Side-chain replacements in a minibinder against an Arsenicicoccus enzyme

The target was a mycothiol-dependent enzyme of the maleylpyruvate isomerase family, from Arsenicicoccus.

Target sequence: MTDAPAQQHAADLALLRVESARVVATVEALGADGIRHPSMCEGWTRAHAISHLSGNARAMLNLVATVEGDPTPMYPSREERDTDIERGAAATYETLLAELRDTSQQLVDALAAMPESAMSRTAQAGNDPAAMTALTGADLPGHRLREVVWHHVDLDAGYTFADAPAKAVGRWFDEAVDDLRSDPRCPPMTLRTDERDVVAIGDGRPTVSGPRAGLLLWLVRGRPDQVTAPSPDQLPHLSPDQQEDLL

Starting binder sequence: MYELEGLEEDLEARLPRKPTFRTFLIYRRALRRELRRMRREGASEAEILEYEDYARAAFAWILDNM

Predicted starting complex, target first:
């Protein structure tokens, strides 16, 4: 067996190459007018989400540097990160698309070149020094994969979690369930996926069902398009915390 | 074999006198890190659920004292 961290890194990197090309293709199809429409992220246009993906790629290059022995903060500050997002969102379509292409490729190349010795070393991810998450070098392709797929869904341009790699969707679904089970604000319910997961939260009523990808969308974005409750008024209202998506 | 008291000790040692919603988000990130570690080390579903129940009680305290 090769080292499990190196296998995780390689597997997620392979998915990341595919998904990075797919989000670029979506942005190419949107055109200059299309990027000005709203995204699923409150207060963000599609251009904001695209700008964030470029900034996140640059920020993750700093995490790569850190796990390779050159400690570099992920972001200079939350304020500078937010200002950069607004700069990119205001840029021309051609500039925004070029930045997405260039920064995504730079990150993929850096991840592909990462030495095995960096796979177990840690860096602190986040835009708030008080709220950082430790990631290893082996975690970095998967962390970017999440950013790319989730914000691709946020573009609200036809790509959904049903189009994403099923194993990754399963992983994110399990994490979303953990978040809900530990959140005292979460109303009681049972989740039933078409894939035959059964998850009880609280006292387990009502039952909300649908494909795992559709339930994931509801759990993390509050969009109920692909879920079913016993009646429309029995569907719990969710207000997902979007702060976790702004790395 | 997971140390359920580790999260409680971490929360109590670091809680501000008046927690905020940001306090809640910080400790939820700590929970995610711990759950990831527990699963990587082979924790059973029962152990994960027990830790989530513990965390839920701690987070209720944070939200009630904001």
């Amino acid at each position: 067996m090769t080292d499990a961290p190196a296998q995780q890194h390689a597997a997620d990197l392979a998915l990341l190459r595919v998904e990075s090309a797919r989000v670029v293709a979506t942005v190419e199809a949107l055109g200059a007018d299309g990027i000005r429409h709203p995204s699923m992220c409150e207060g963000w246009t599609r251009a904001h989400a695209i700008s964030h993906l470029s900034g996140n790629a640059r920020a993750m290059l700093n995490l790569v540097a850190t796990v390779e022995g050159d400690p570099t903060p992920m972001y200079p500050s939350r304020e500078e990160r937010d200002t950069d997002i607004e700069r990119g969102a205001a840029a021309t379509y051609e500039t925004l698309l070029a930045e997405l292409r260039d920064t995504s490729q730079q990150l993929v190349d850096a991840l592909a070149a990462m030495p095995e010795s960096a796979m177990s070393r840690t860096a602190q991810a986040g835009n708030d020094p008080a709220a950082m998450t430790a990631l290893t070098g082996a975690d970095l392709p998967g962390h970017r994969l999440r950013e790319v797929v989730w914000h691709h869904v946020d573009l609200d341009a036809g790509y959904t979690f049903a189009d994403a790699p099923a194993k990754a969707v399963g992983r994110w679904f399990d994490e979303a369930v953990d978040d809900l089970r530990s959140d005292p604000r979460c109303p009681p319910m049972t989740l039933r996926t078409d894939e035959r997961d059964v998850v009880a939260i609280g006292d387990g009523r009502p039952t909300v069902s649908g494909p795992r990808a559709g339930l994931l969308l509801w759990l993390v974005r509050g969009r109920p398009d692909q879920v079913t409750a016993p009646s429309p008024d029995q569907l719990p209202h969710l207000s997902p915390d979007q702060q976790e998506d702004l790395l | 074999m997971y140390e359920l008291e580790g999260l409680e000790e971490d929360l109590e040692a670091r809680l501000p006198r008046k927690p905020t919603f940001r306090t809640f988000l910080i400790y939820r990130r700590a929970l995610r890190r711990e759950l990831r570690r527990m699963r990587r080390e082979g924790a059973s579903e029962a152990e994960i659920l027990e830790y989530e129940d513990y965390a839920r009680a701690a987070f209720a305290w944070i939200l009630d004292n904001m």

All structures and effects on binding described here were predicted, not measured, and are best read as plausible estimates.

1. The first candidate replaced R with K at position 32, in the binder's second helix, and ranked better than its parent, the starting design. The arginine had formed salt bridges with target D179 and E244 and had rested against E244, whereas the lysine paired with D179 alone. Binder R28 meanwhile gave up its salt bridge with target D241 and gained a hydrogen bond to S182, and binder R40 paired with target D139. Lysine preserved the positive charge with a smaller end group, which may have let its neighbors settle differently against this acidic surface. The candidate became the parent, the design on which further replacements were made and against which they were judged.

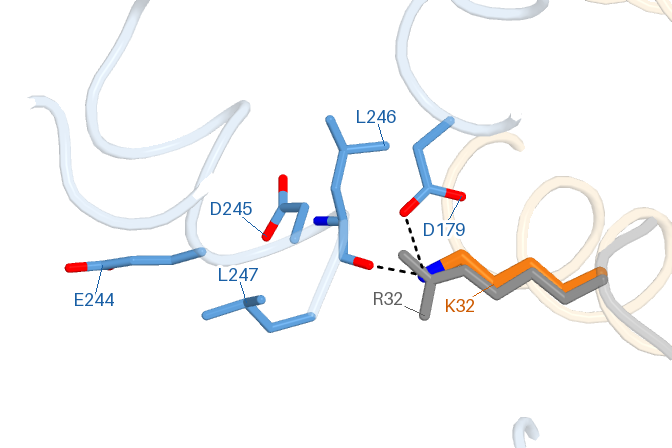
R to K at position 32, with the old side chain in gray, the new one in orange and target residues, including D179, E244 and D245, in blue. In every panel, a dashed line is a polar contact in that particular model; a bond that most other predictions lack is treated as absent in the text.

2. Replacing R with I at position 14, in the first helix, and L with A at position 49, in the third, gave a far poorer predicted binder. The candidate could not be placed on the target with confidence. In the parent, R14 had made no lasting contact with the target, while L49 had lain against target R181. Alanine may have been too short to cover the aliphatic part of that arginine, but an isoleucine at position 14 could also have disturbed the binder itself, and the effects could not be separated. Neither replacement was kept.

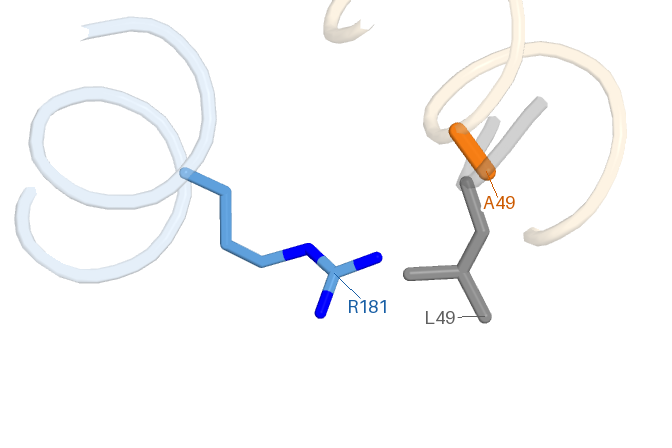
L to A at position 49, shown with target R181.

3. With F to A at position 21, in the second helix, and F to L at position 59, in the third, the next candidate came out ahead in the prediction. F21 had only grazed target R185, and the alanine had no persistent partner. F59 had leaned on target S182 and P184, and the leucine retained the contact with P184. Elsewhere, binder R36 came to lie against target E175 and formed a salt bridge with D179, while the links from binder R28 to target S182 and from binder R40 to target D139 disappeared. Removing aromatic bulk may have allowed the helices to seat better, although neither replacement could be credited alone. Both were carried forward.

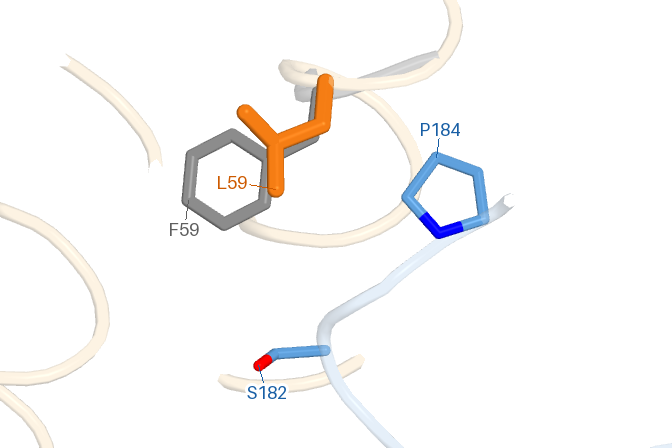
F to L at position 59, shown with target S182 and P184.

4. A candidate with R to H at position 29, in the second helix, was predicted to bind more tightly than the parent. The arginine had formed a salt bridge with target D128 and touched A131. The histidine lost that charge pair but fitted against A131 and M132, with hydrogen bonds to the backbone of A131 and to T133. A compact ring able both to pack and to hydrogen-bond appeared to suit this target loop better than a long, flexible cation. Nearby, binder K32 switched a salt bridge from target D179 to D241. H29 joined A21, K32 and L59 in the parent.

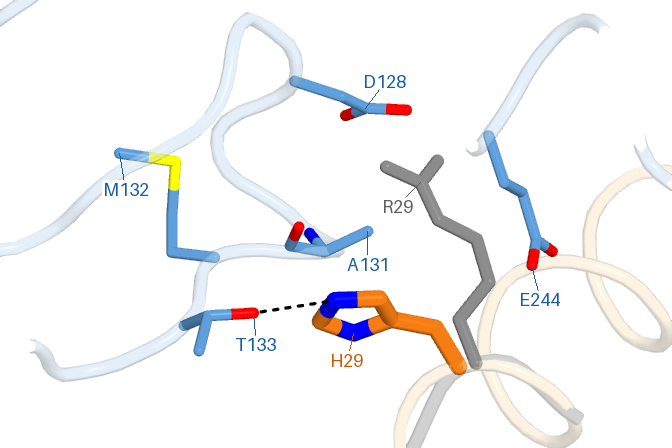
R to H at position 29, shown with target D128, A131, M132 and T133.

5. The replacement of R with S at position 28, also in the second helix, ranked far worse. The arginine had formed salt bridges with target D183 and D241 and a hydrogen bond to the backbone of D179, despite lying near the like charge of target R185. With serine, the binder adopted a different pose, in which S28 hydrogen-bonded to the target's R22. Serine had neither the reach nor the charge to link those aspartates, which suggested that the arginine had helped to fix the binder's orientation. The parent was retained.

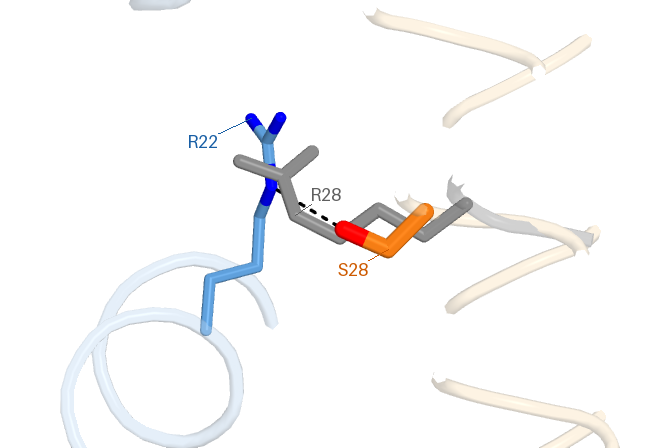
R to S at position 28, shown with the target's R22 and with the parent laid onto the candidate's pose.

6. Changing E to Y at position 52, in the third helix, put the candidate far behind in the prediction, and no reliable binding arrangement emerged. The glutamate had nestled against target D178, R181 and S182 and formed a salt bridge with R181, although it sat close to the negative charge of D178. Tyrosine removed that possible repulsion, but it also removed the charge that paired with R181 and brought a large ring into a closely surrounded position. Either cost could have outweighed the relief. E52 stayed.

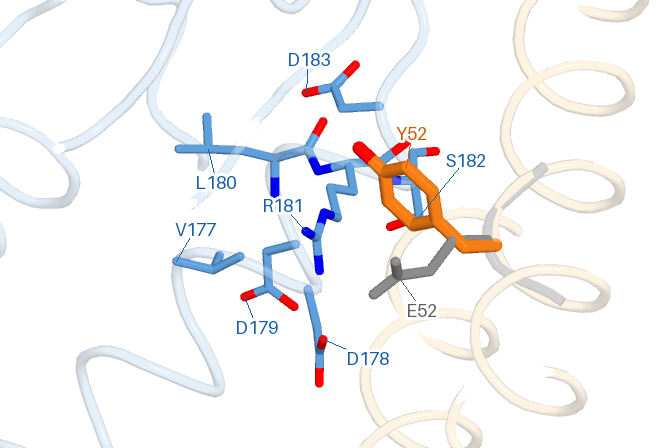
E to Y at position 52, laid onto the parent's pose among target residues including D178, R181 and S182.

7. The candidate carrying R to N at position 56, one turn further along the third helix, was predicted to bind far more weakly. Its position on the target was left uncertain. In the parent, the arginine had stretched along target S182, D183 and P184 and hydrogen-bonded to the backbone of D183 and C186. Asparagine could also donate hydrogen bonds, but it was probably too short to reach that backbone or to cover as much of the loop. The replacement was discarded.

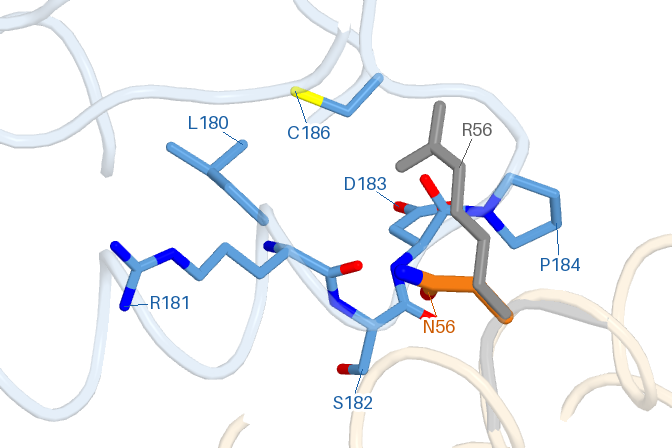
R to N at position 56, laid onto the parent's pose beside target S182, D183, P184 and C186.

8. R to A at position 39, in the second helix, produced a far poorer predicted binder, for which no convincing complex was obtained. The arginine had formed a salt bridge with target D178 while lying near the positive charge of target R181. Alanine eliminated both the attraction and the repulsion, and the result suggested that the attraction mattered more, perhaps because it also offset the closeness of binder E52 to target D178. The parent kept R39.

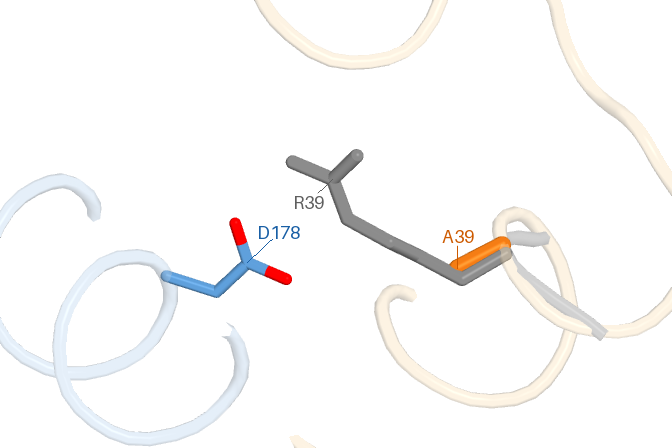
R to A at position 39, laid onto the parent's pose beside target D178.

9. Two replacements in the third helix, L to F at position 49 and E to D at position 52, together ranked worse. The phenylalanine lay against target R181 as the leucine had. The aspartate preserved the salt bridge with R181 and remained near the like charge of D178, but it no longer fitted against D178 and S182. Binder E45 also lost its salt bridge with target R181, while binder L63 gained contact with target P184. The shorter acid may have filled the site less well, or the larger ring may have disturbed the residues around R181. Neither was carried forward.

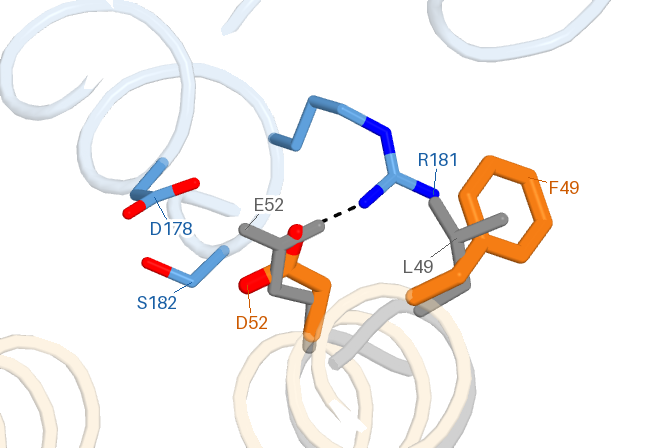
L to F at position 49 and E to D at position 52, shown with target D178, R181 and S182.

10. When F was replaced with N at position 24, in the second helix, the candidate came out far behind the parent in the prediction. The phenylalanine had rested against target R185, whereas the asparagine variant had no dependable placement. An aromatic ring offered a broad surface for the arginine's aliphatic stem or flat charged end, and a small polar amide presumably could not stand in for it. F24 was retained.

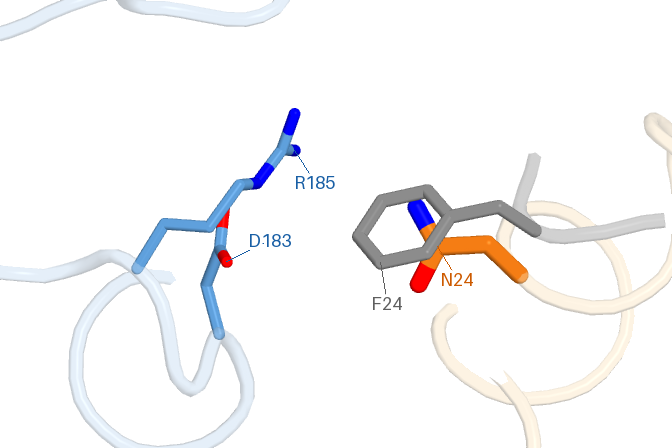
F to N at position 24, shown with target D183 and R185.

11. The neighboring replacement, T to I at position 23, left the ranking about the same. Neither side chain engaged the target consistently, so the exchange of a hydroxyl group for more hydrocarbon apparently mattered little at this point on the second helix. The parent remained as it was.

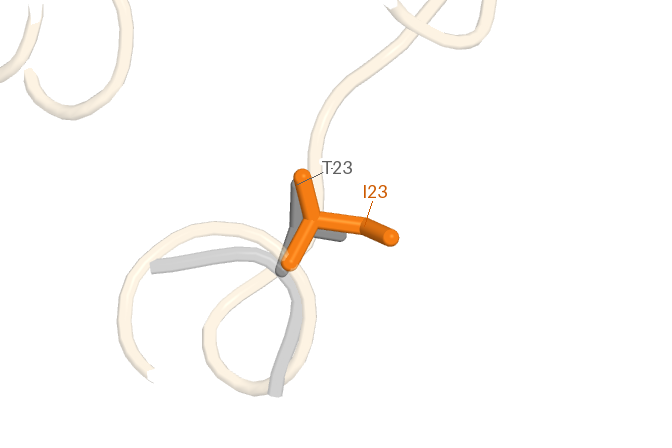
T to I at position 23, with no target residue near enough to be drawn.

12. A candidate combining R to N at position 22, in the second helix, with A to F at position 60, in the third, was predicted to bind far more weakly. No trustworthy pose was found for it. In the parent, binder R22 had formed a salt bridge with target D128, and A60 had sat against target P184. Asparagine lacked the charge for that pairing, and phenylalanine may have been too large for a space occupied by a methyl group. Either change or both could have been responsible, and both were dropped.

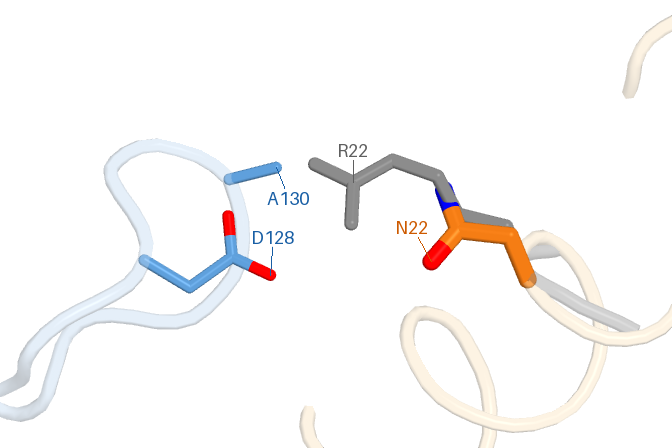
R to N at binder position 22, laid onto the parent's pose beside target D128 and A130.

13. Replacing K with R at position 32 restored the starting residue and ranked about level with the parent. The lysine had paired with target D241 and E244, whereas the arginine paired with D179, against which both side chains lay. Binder R28 lost its contacts with target D183 and with the backbone of D179, and the contacts did not explain why this cost so little. The advantage of lysine in the first candidate thus seemed to depend on the surrounding sequence, which had since changed at positions 21, 29 and 59. K32 was kept.

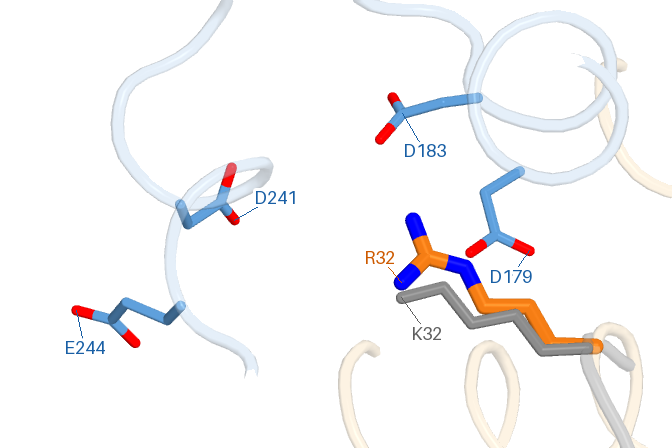
K to R at position 32, shown with target D179, D183, D241 and E244.

14. Predicted binding was essentially unchanged by L to S at position 59, in the third helix. The serine still touched target P184, as the leucine had. Elsewhere, binder R28 traded its salt bridge with target D183 for hydrogen bonding to S182, binder R39 settled against target D178, and binder E52 lost contact with target S182. These shifts may have balanced one another, and a large hydrophobic side chain did not appear necessary here. The parent kept L59.

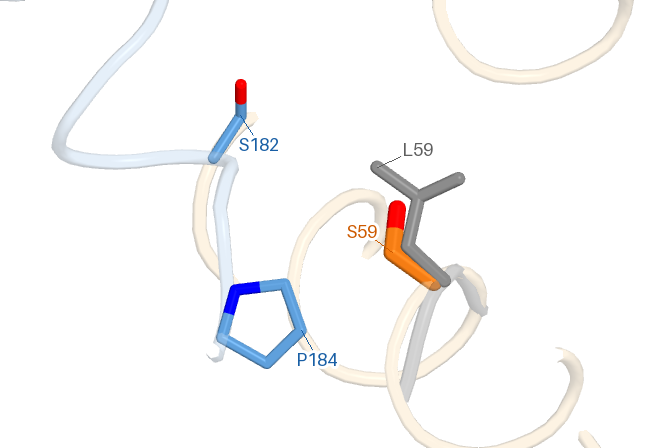
L to S at position 59, shown with target S182 and P184.

15. R to T at position 36, in the second helix, together with E to S at position 52, in the third, gave a poorer predicted binder. R36 had formed salt bridges with target E175 and D179, and the threonine made no sustained contact. The serine merely brushed target R181 and S182, without the glutamate's salt bridge. Binder E45 also lost its pairing with target R181, and binder L35 its contact with target D178. Binder K32 left target D241 for D179 and D245, which apparently did not make up for the missing charge pairs. The decline could not be assigned to either replacement alone, and neither was kept.

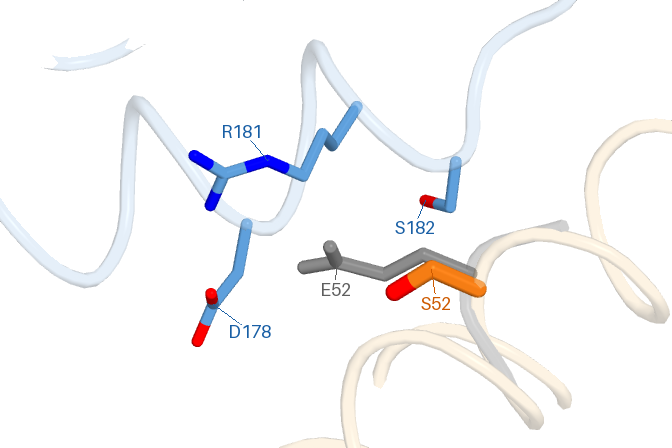
E to S at position 52, shown with target D178, R181 and S182.

The best design overall was the fourth candidate, which carried F to A at position 21, R to H at position 29, R to K at position 32 and F to L at position 59. It ranked far better than the starting design, and its interface was predicted with confidence.

Final binder sequence: MYELEGLEEDLEARLPRKPTARTFLIYRHALKRELRRMRREGASEAEILEYEDYARAALAWILDNM

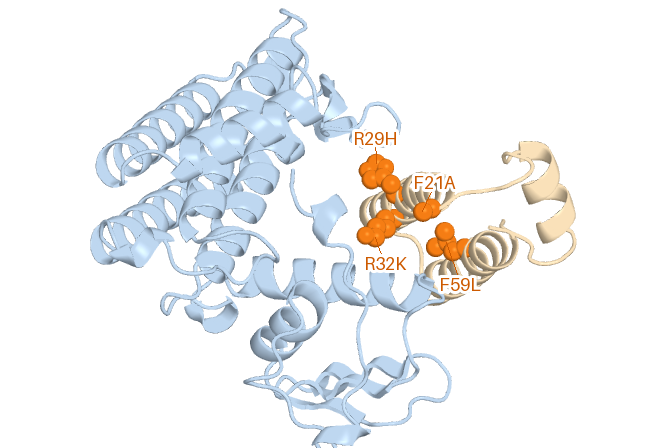
The whole final complex, with the target in pale blue, the binder in pale orange and the side chains that differ from the start as orange spheres.

Taken together, the predictions favored a binder whose second helix presented long, positive side chains to the target's acidic surface. The clearest cases were R28, facing target D183 and D241, and R39, facing target D178. Position 32 accepted either lysine or arginine in the final background, while the arginines at binder positions 22 and 36 were supported only by paired replacements. On the same helix, the predictions favored an aromatic ring at position 24 against target R185 and a histidine at position 29 against target A131 to T133.

On the third helix, they favored a long hydrogen-bond donor, R56, along the target loop around P184, and a glutamate at position 52 beside target R181. Every candidate that replaced this glutamate fell behind, although only tyrosine was tested alone. Leucine at position 49 and alanine at position 60 were the safer choices, again on paired evidence. By contrast, position 23 tolerated isoleucine, position 59 tolerated serine, and position 21 needed no ring. The changes to avoid, according to the predictions, were shortening binder F24, R28, R39 or R56, adding aromatic bulk at position 52 and possibly at 49 or 60, and sacrificing a salt bridge to remove a nearby like charge.